Mutating a minibinder against a HigA family antidote protein

The target is a HigA family addiction module antidote protein from an unclassified Massilia, or possibly one domain of it.

Target sequence: MVTMHPGEYLRLSYIERGPLDVAELASRLEIPLSELNALIAEERCITGELAIRLEKVLGRSAESWLSLQSMYELATARKAMRGLKLIPYDFALPLPEGVDYPSDEQIAAWASA

Starting binder sequence: SEEFVKILASANYKDPADAVDKFMDLYDAARKNFFESGSKDYAALEQAESDLTEALAEVLEEIENR

A model of the two together, with the target as the first chain:
Amino acid sequence: MVTMHPGEYLRLSYIERGPLDVAELASRLEIPLSELNALIAEERCITGELAIRLEKVLGRSAESWLSLQSMYELATARKAMRGLKLIPYDFALPLPEGVDYPSDEQIAAWASA
Amino acid sequence: SEEFVKILASANYKDPADAVDKFMDLYDAARKNFFESGSKDYAALEQAESDLTEALAEVLEEIENR
Repeated sequence: MVTMHPGEYLRLSYIERGPLDVAELASRLEIPLSELNALIAEERCITGELAIRLEKVLGRSAESWLSLQSMYELATARKAMRGLKLIPYDFALPLPEGVDYPSDEQIAAWASA
Repeated sequence: SEEFVKILASANYKDPADAVDKFMDLYDAARKNFFESGSKDYAALEQAESDLTEALAEVLEEIENR
């Protein structure tokens, strides 16, 4: 599966195309320039905190940045873990003692919060 | 939604970053439409997000094979 690292996307779409340079972007994000350079070099991932900073500065939602990150991570992991065999848990078995799942009503309450 | 997937799949992209740009636009629009509608059908939102990510992967593969 073909994907694009979020750092490559950030570089191509916001640094190379736009008026922002990497130093100005790091300043606006309020992170060290070395941290932003590491992302652009594809040496680190976008964290939840960085995703929120990117949303506030660039306007793309934190969720969309993390979605691109997840696509990249899963594609990479699937390639590296080809041939791994694990036994699925059979959820038709009884729940272990002490395990309690949220009710449908509780899930609905969380969704409306 | 099927509409957003069709929009993503049907556009001509100069390069992969253009396709990701469009994906980001549509992903955000789908989430905005969902939350503004007041819907509680989170499974439908999750499916729409999944359909867009699958469509992006297909678009990126097509671009690579040019």

All structures and binding effects described here are computed predictions, not measurements.

The first candidate changes binder leucine 26 to alanine, arginine 31 to methionine and threonine 53 to proline. Predicted binding against the reference, initially the starting design, is weaker. Met31 still touches target Glu63 but loses arginine's salt bridge. Pro53 stays against target Met71, though proline may strain helix 3, and position 26 has no steady target contact either way. The three effects cannot be separated.

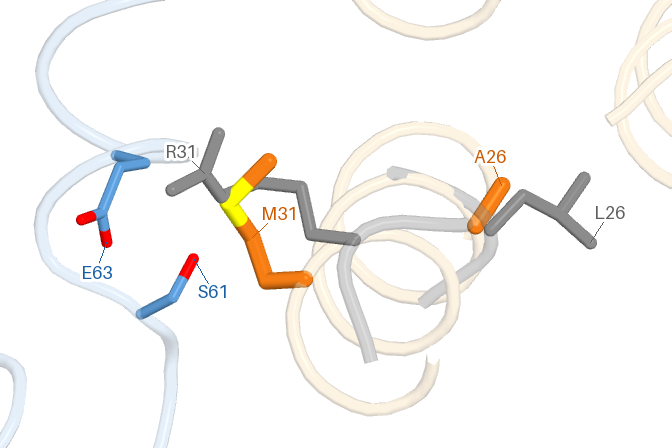
Arginine 31 to methionine and leucine 26 to alanine with target Ser61 and Glu63, showing old side chains in gray, new ones in orange and target residues in blue. Only one of the repeated predictions is pictured each time, with dashes for its possible hydrogen bonds; the discussion ignores those that don't recur across predictions.

The binder is modified from aspartate 28 to arginine, and its predicted affinity falls sharply. Asp28, in helix 2, hydrogen-bonds to the side chain and backbone of target Ser61. Arginine is longer, positive and a poor substitute for a hydrogen-bond acceptor, which may be why no reliable complex emerges.

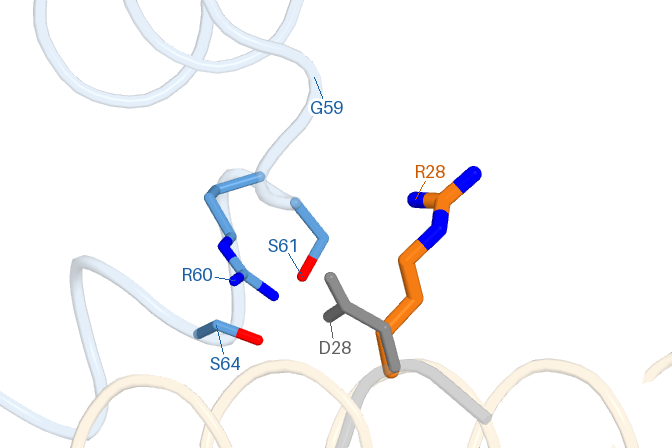
Aspartate 28 to arginine, with target Gly59, Arg60, Ser61 and Ser64.

The aspartate 21 to arginine candidate is predicted to underperform the reference by a wide margin. Asp21, also in helix 2, hydrogen-bonds to target Tyr9 and Ser13 and forms salt bridges with Arg17 and Arg60. Arg21 keeps only the packing against Tyr9, and binder Asp18 loses its bridge to Arg17. A positive charge between two target arginines is probably repelled.

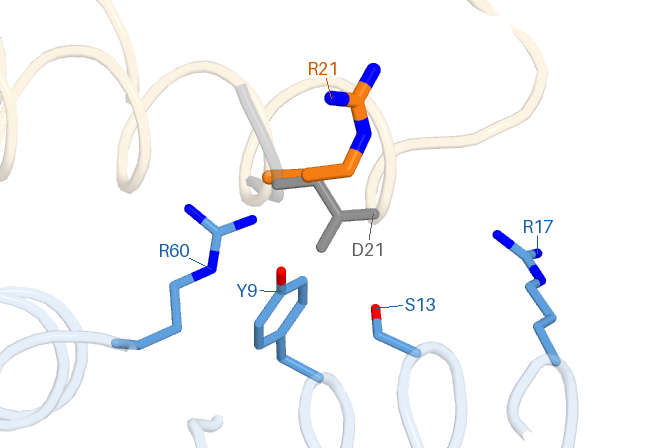
Aspartate 21 to arginine, with target Tyr9, Ser13, Arg17 and Arg60.

Aspartate 18 to glycine appears to impair predicted binding. It removes a salt bridge to target Arg17, and glycine may also loosen helix 2. A new contact between binder Phe23 and target Met71 evidently does not compensate.

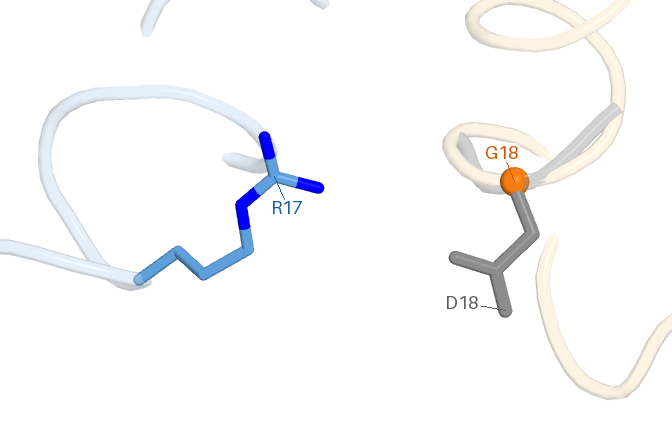
Aspartate 18 to glycine, with target Arg17.

Combining aspartate 21 to tyrosine, aspartate 28 to tryptophan and arginine 31 to lysine is expected to make the binder far inferior to the reference. The model cannot place it with confidence. Lysine preserves the charge facing target Glu63, so the likelier culprits are the bulky rings replacing the carboxylates at target Arg60 and Ser61, though nothing here isolates them.

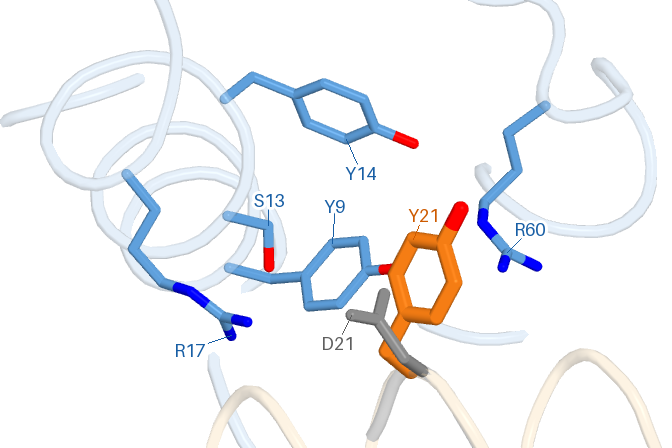
Aspartate 21 to tyrosine, with target Tyr9, Ser13, Tyr14, Arg17 and Arg60.

Valine 20 to tyrosine, compared with the reference, gives weaker computed binding. Val20, in helix 2, nestles against target Met4, Tyr9 and Leu68. Tyrosine keeps these partners and adds a hydrogen bond to the Met4 backbone, but binder Pro16 leaves Met4 and binder Leu60 leaves target Thr3. The ring may displace its neighbors, despite some packing gained by binder Phe23 and Met24.

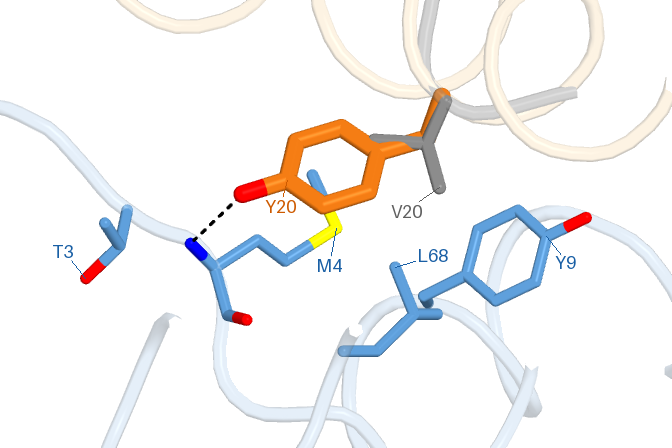
Valine 20 to tyrosine, with target Thr3, Met4, Tyr9 and Leu68.

With methionine 24 to glycine, aspartate 28 to alanine and leucine 60 to isoleucine, modelled affinity falls steeply, and no dependable binding position is found. Binder Met24 lies against target Tyr9, Arg60, Ser64 and Trp65, a space glycine cannot fill. Alanine cannot supply the side-chain hydrogen bonds to target Ser61, and isoleucine reshapes the residue touching target Val2 and Thr3. Any of these could contribute.

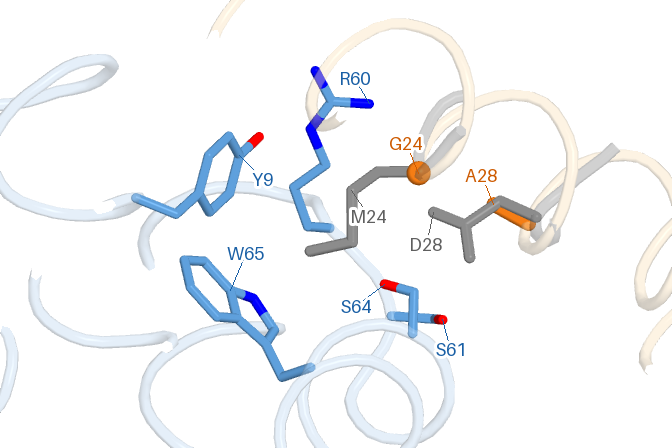
Methionine 24 to glycine and aspartate 28 to alanine, laid onto the earlier design's pose, with target Tyr9, Arg60, Ser61, Ser64 and Trp65.

The valine 20 to methionine candidate underperforms the reference in the prediction. Methionine touches the same target residues as valine, and binder Phe23 reaches target Met71, but binder Pro16 again loses target Met4. As with tyrosine, the side chain seems too large for the site.

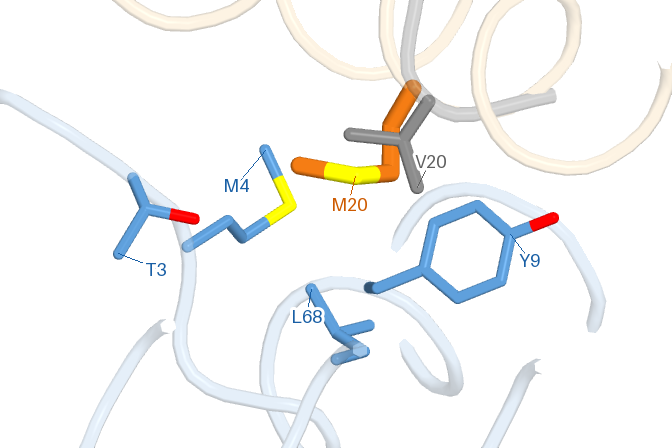
Valine 20 to methionine, with target Thr3, Met4, Tyr9 and Leu68.

Leucine 56 to arginine appears to impair predicted binding severely, leaving the binder's placement uncertain. Leu56, in helix 3, rests on target Met71, and a charged group is probably costly in this hydrophobic contact.

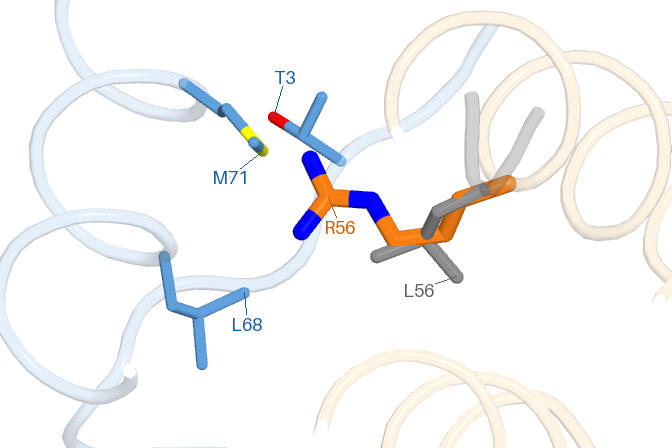
Leucine 56 to arginine, with target Thr3, Leu68 and Met71.

Proline 16 to lysine is expected to make the binder superior to the reference. Both residues touch target Met4 from the start of helix 2, and binder Met24 now also reaches target Leu68. Replacing the rigid ring may let the helix settle better, although the contacts explain little. This candidate becomes the reference.

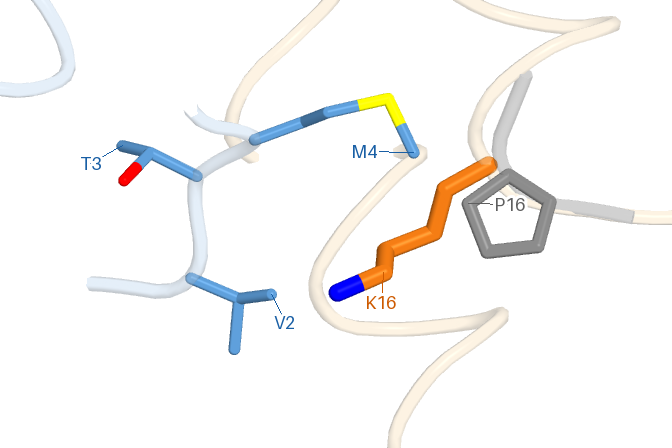
Proline 16 to lysine, with target Val2, Thr3 and Met4.

Aspartate 28 to leucine, against the new reference, gives much weaker predicted binding and no trustworthy complex. Leucine is close to aspartate in shape but cannot hydrogen-bond to target Ser61 through its side chain, suggesting that filling the space is not enough.

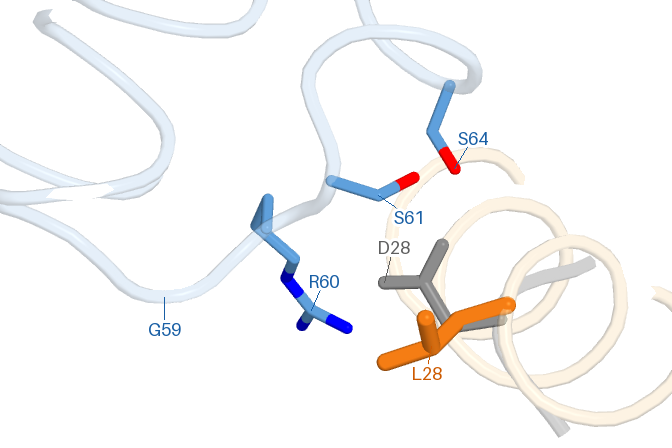
Aspartate 28 to leucine, with target Gly59, Arg60, Ser61 and Ser64.

The binder takes asparagine 12 to glutamate, phenylalanine 23 to tryptophan and alanine 57 to leucine, and its computed affinity rises. Phe23 only grazes target Ser64 and Ser67, whereas Trp23 lies against both, along with Leu68 and Met71. Leu57 keeps alanine's contact with target Met1 and extends to Met71. Loop position 12 has no lasting target contact in either form. Fuller hydrophobic packing is a plausible cause, though no mutation is tested alone. All three are carried forward.

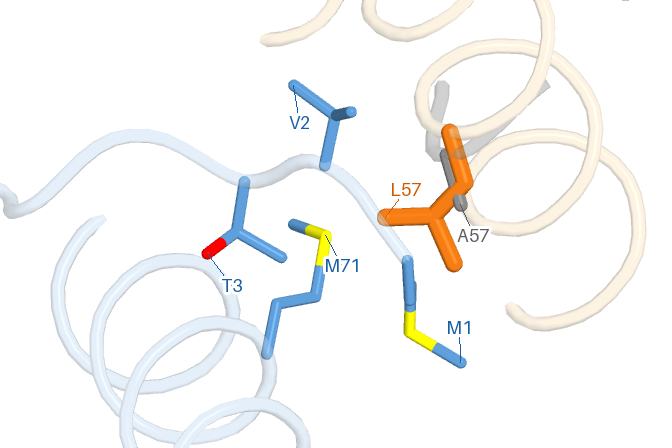
Alanine 57 to leucine, with target Met1, Val2, Thr3 and Met71.

The threonine 53 to asparagine candidate is predicted to outperform the reference. Asn53 keeps threonine's contact with target Met71, and its amide adds a hydrogen bond to target Ser67. That bond probably outweighs the lost contact between binder Met24 and target Leu68. Asn53 joins the reference.

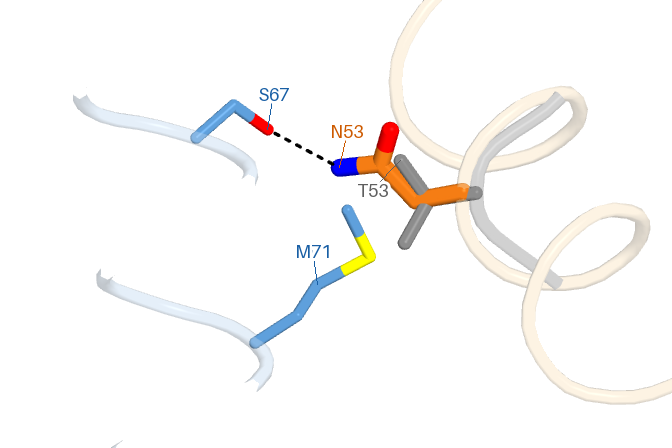
Threonine 53 to asparagine, with target Ser67 and Met71.

Glutamate 61 to aspartate appears to have essentially no effect on predicted binding. Both helix 3 residues hydrogen-bond to the backbone of target Val2, and aspartate also packs against it. Either length seems to serve, and the reference keeps Glu61.

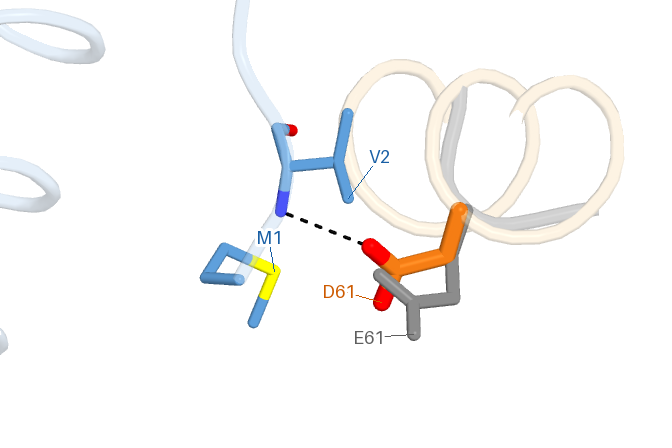
Glutamate 61 to aspartate, with target Met1 and Val2.

Leucine 60 to isoleucine, on its own, is expected to make the binder inferior to the reference. Leu60 touches target Val2 and Thr3, while Ile60 retains only Thr3. Branching nearer the backbone probably suits this surface less well.

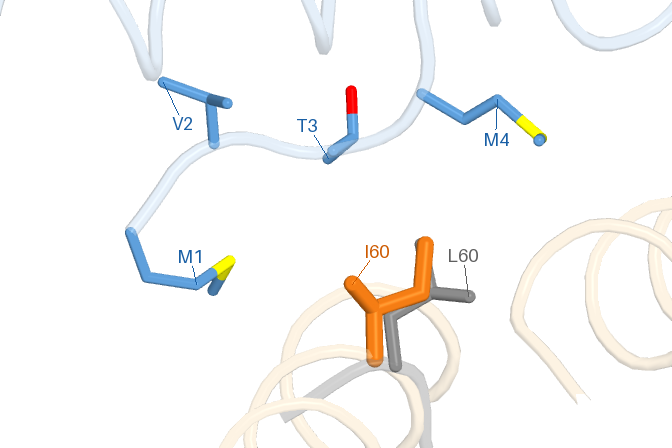
Leucine 60 to isoleucine, with target Met1, Val2, Thr3 and Met4.

Aspartate 21 to proline, set against the reference, gives far weaker modelled binding with no clear placement. In this reference, Asp21 hydrogen-bonds to target Tyr9 and holds target Arg60 by a salt bridge and a backbone hydrogen bond. Proline lacks the carboxylate, like the other replacements here, and may also bend helix 2.

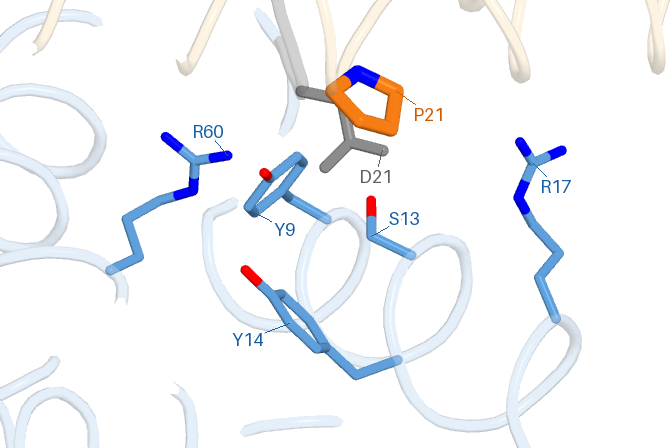
Aspartate 21 to proline, with target Tyr9, Ser13, Tyr14, Arg17 and Arg60.

When the binder changes from aspartate 28 to isoleucine, predicted affinity falls sharply, and the complex is again unresolved. Every replacement tried here removes the carboxylate, pointing to the hydrogen bonds with target Ser61 as the likely requirement.

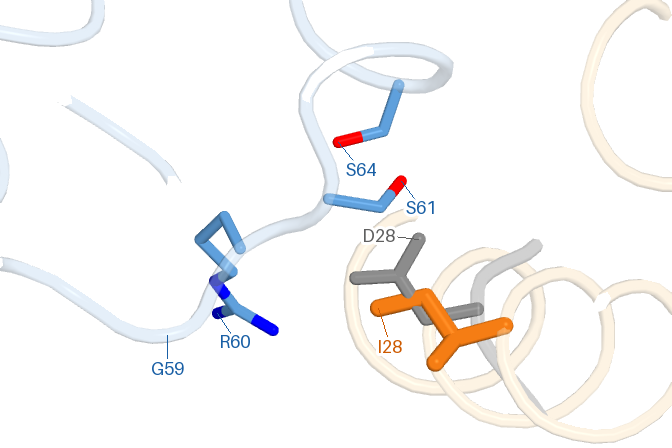
Aspartate 28 to isoleucine, laid onto the earlier design's pose, with target Gly59, Arg60, Ser61 and Ser64.

The valine 20 to tyrosine candidate, now built on the current reference, is predicted to underperform it greatly. Tyr20 again keeps valine's partners and bonds to the backbone of target Met4, but binder Ala17 loses Met4. Binder Asp21 gains a hydrogen bond to target Ser13 while losing its hold on Arg60. The larger penalty may reflect less room now that Trp23 is nearby.

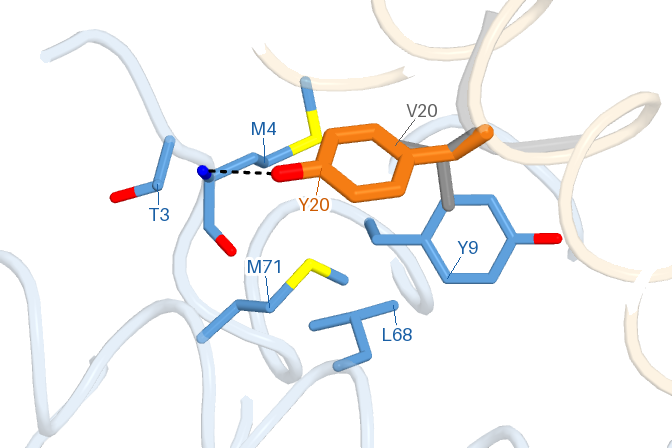
Valine 20 to tyrosine, with target Thr3, Met4, Tyr9, Leu68 and Met71.

The best design carries Glu12, Lys16, Trp23, Asn53 and Leu57. It is predicted to bind far better than the start, with a confidently modelled interface.

Final binder sequence: SEEFVKILASAEYKDKADAVDKWMDLYDAARKNFFESGSKDYAALEQAESDLNEALLEVLEEIENR

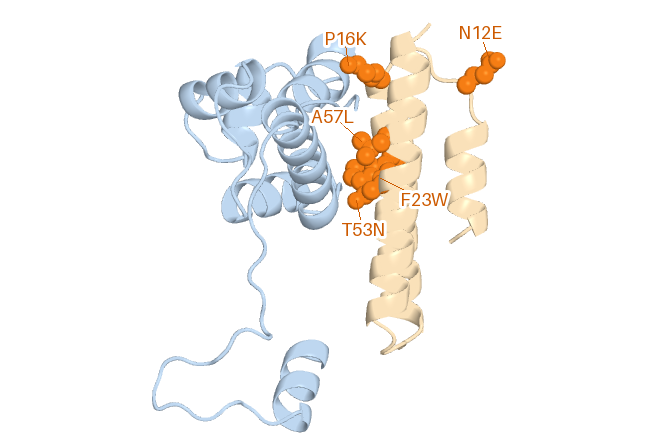
The whole final complex, with the target in pale blue, the binder in pale orange and side chains that differ from the start as orange spheres.

For this target, the predictions favor two carboxylate anchors on binder helix 2: Asp21 at target Tyr9 and Arg60, and Asp28 at target Ser61. Binder Asp18 adds a useful salt bridge to target Arg17. Binder Asp15, Asp25 and Arg31 also pair with opposite charges, though their individual contributions are untested.

The favored packing uses a compact valine at binder position 20 and lysine over proline at 16. Binder Met24 sits against target Tyr9 and Trp65, and binder Trp23, Leu56 and Leu57 gather around target Met71, although only Leu56 among these four is tested alone. Asparagine at 53 suits target Ser67, leucine at 60 fits target Val2 and Thr3, and position 61 accepts either acidic residue.

The predictions argue against replacing either anchor, removing Asp18, enlarging position 20, putting arginine at 56 or using isoleucine at 60. An added hydrogen bond is not enough when the residue that brings it disturbs the surrounding contacts.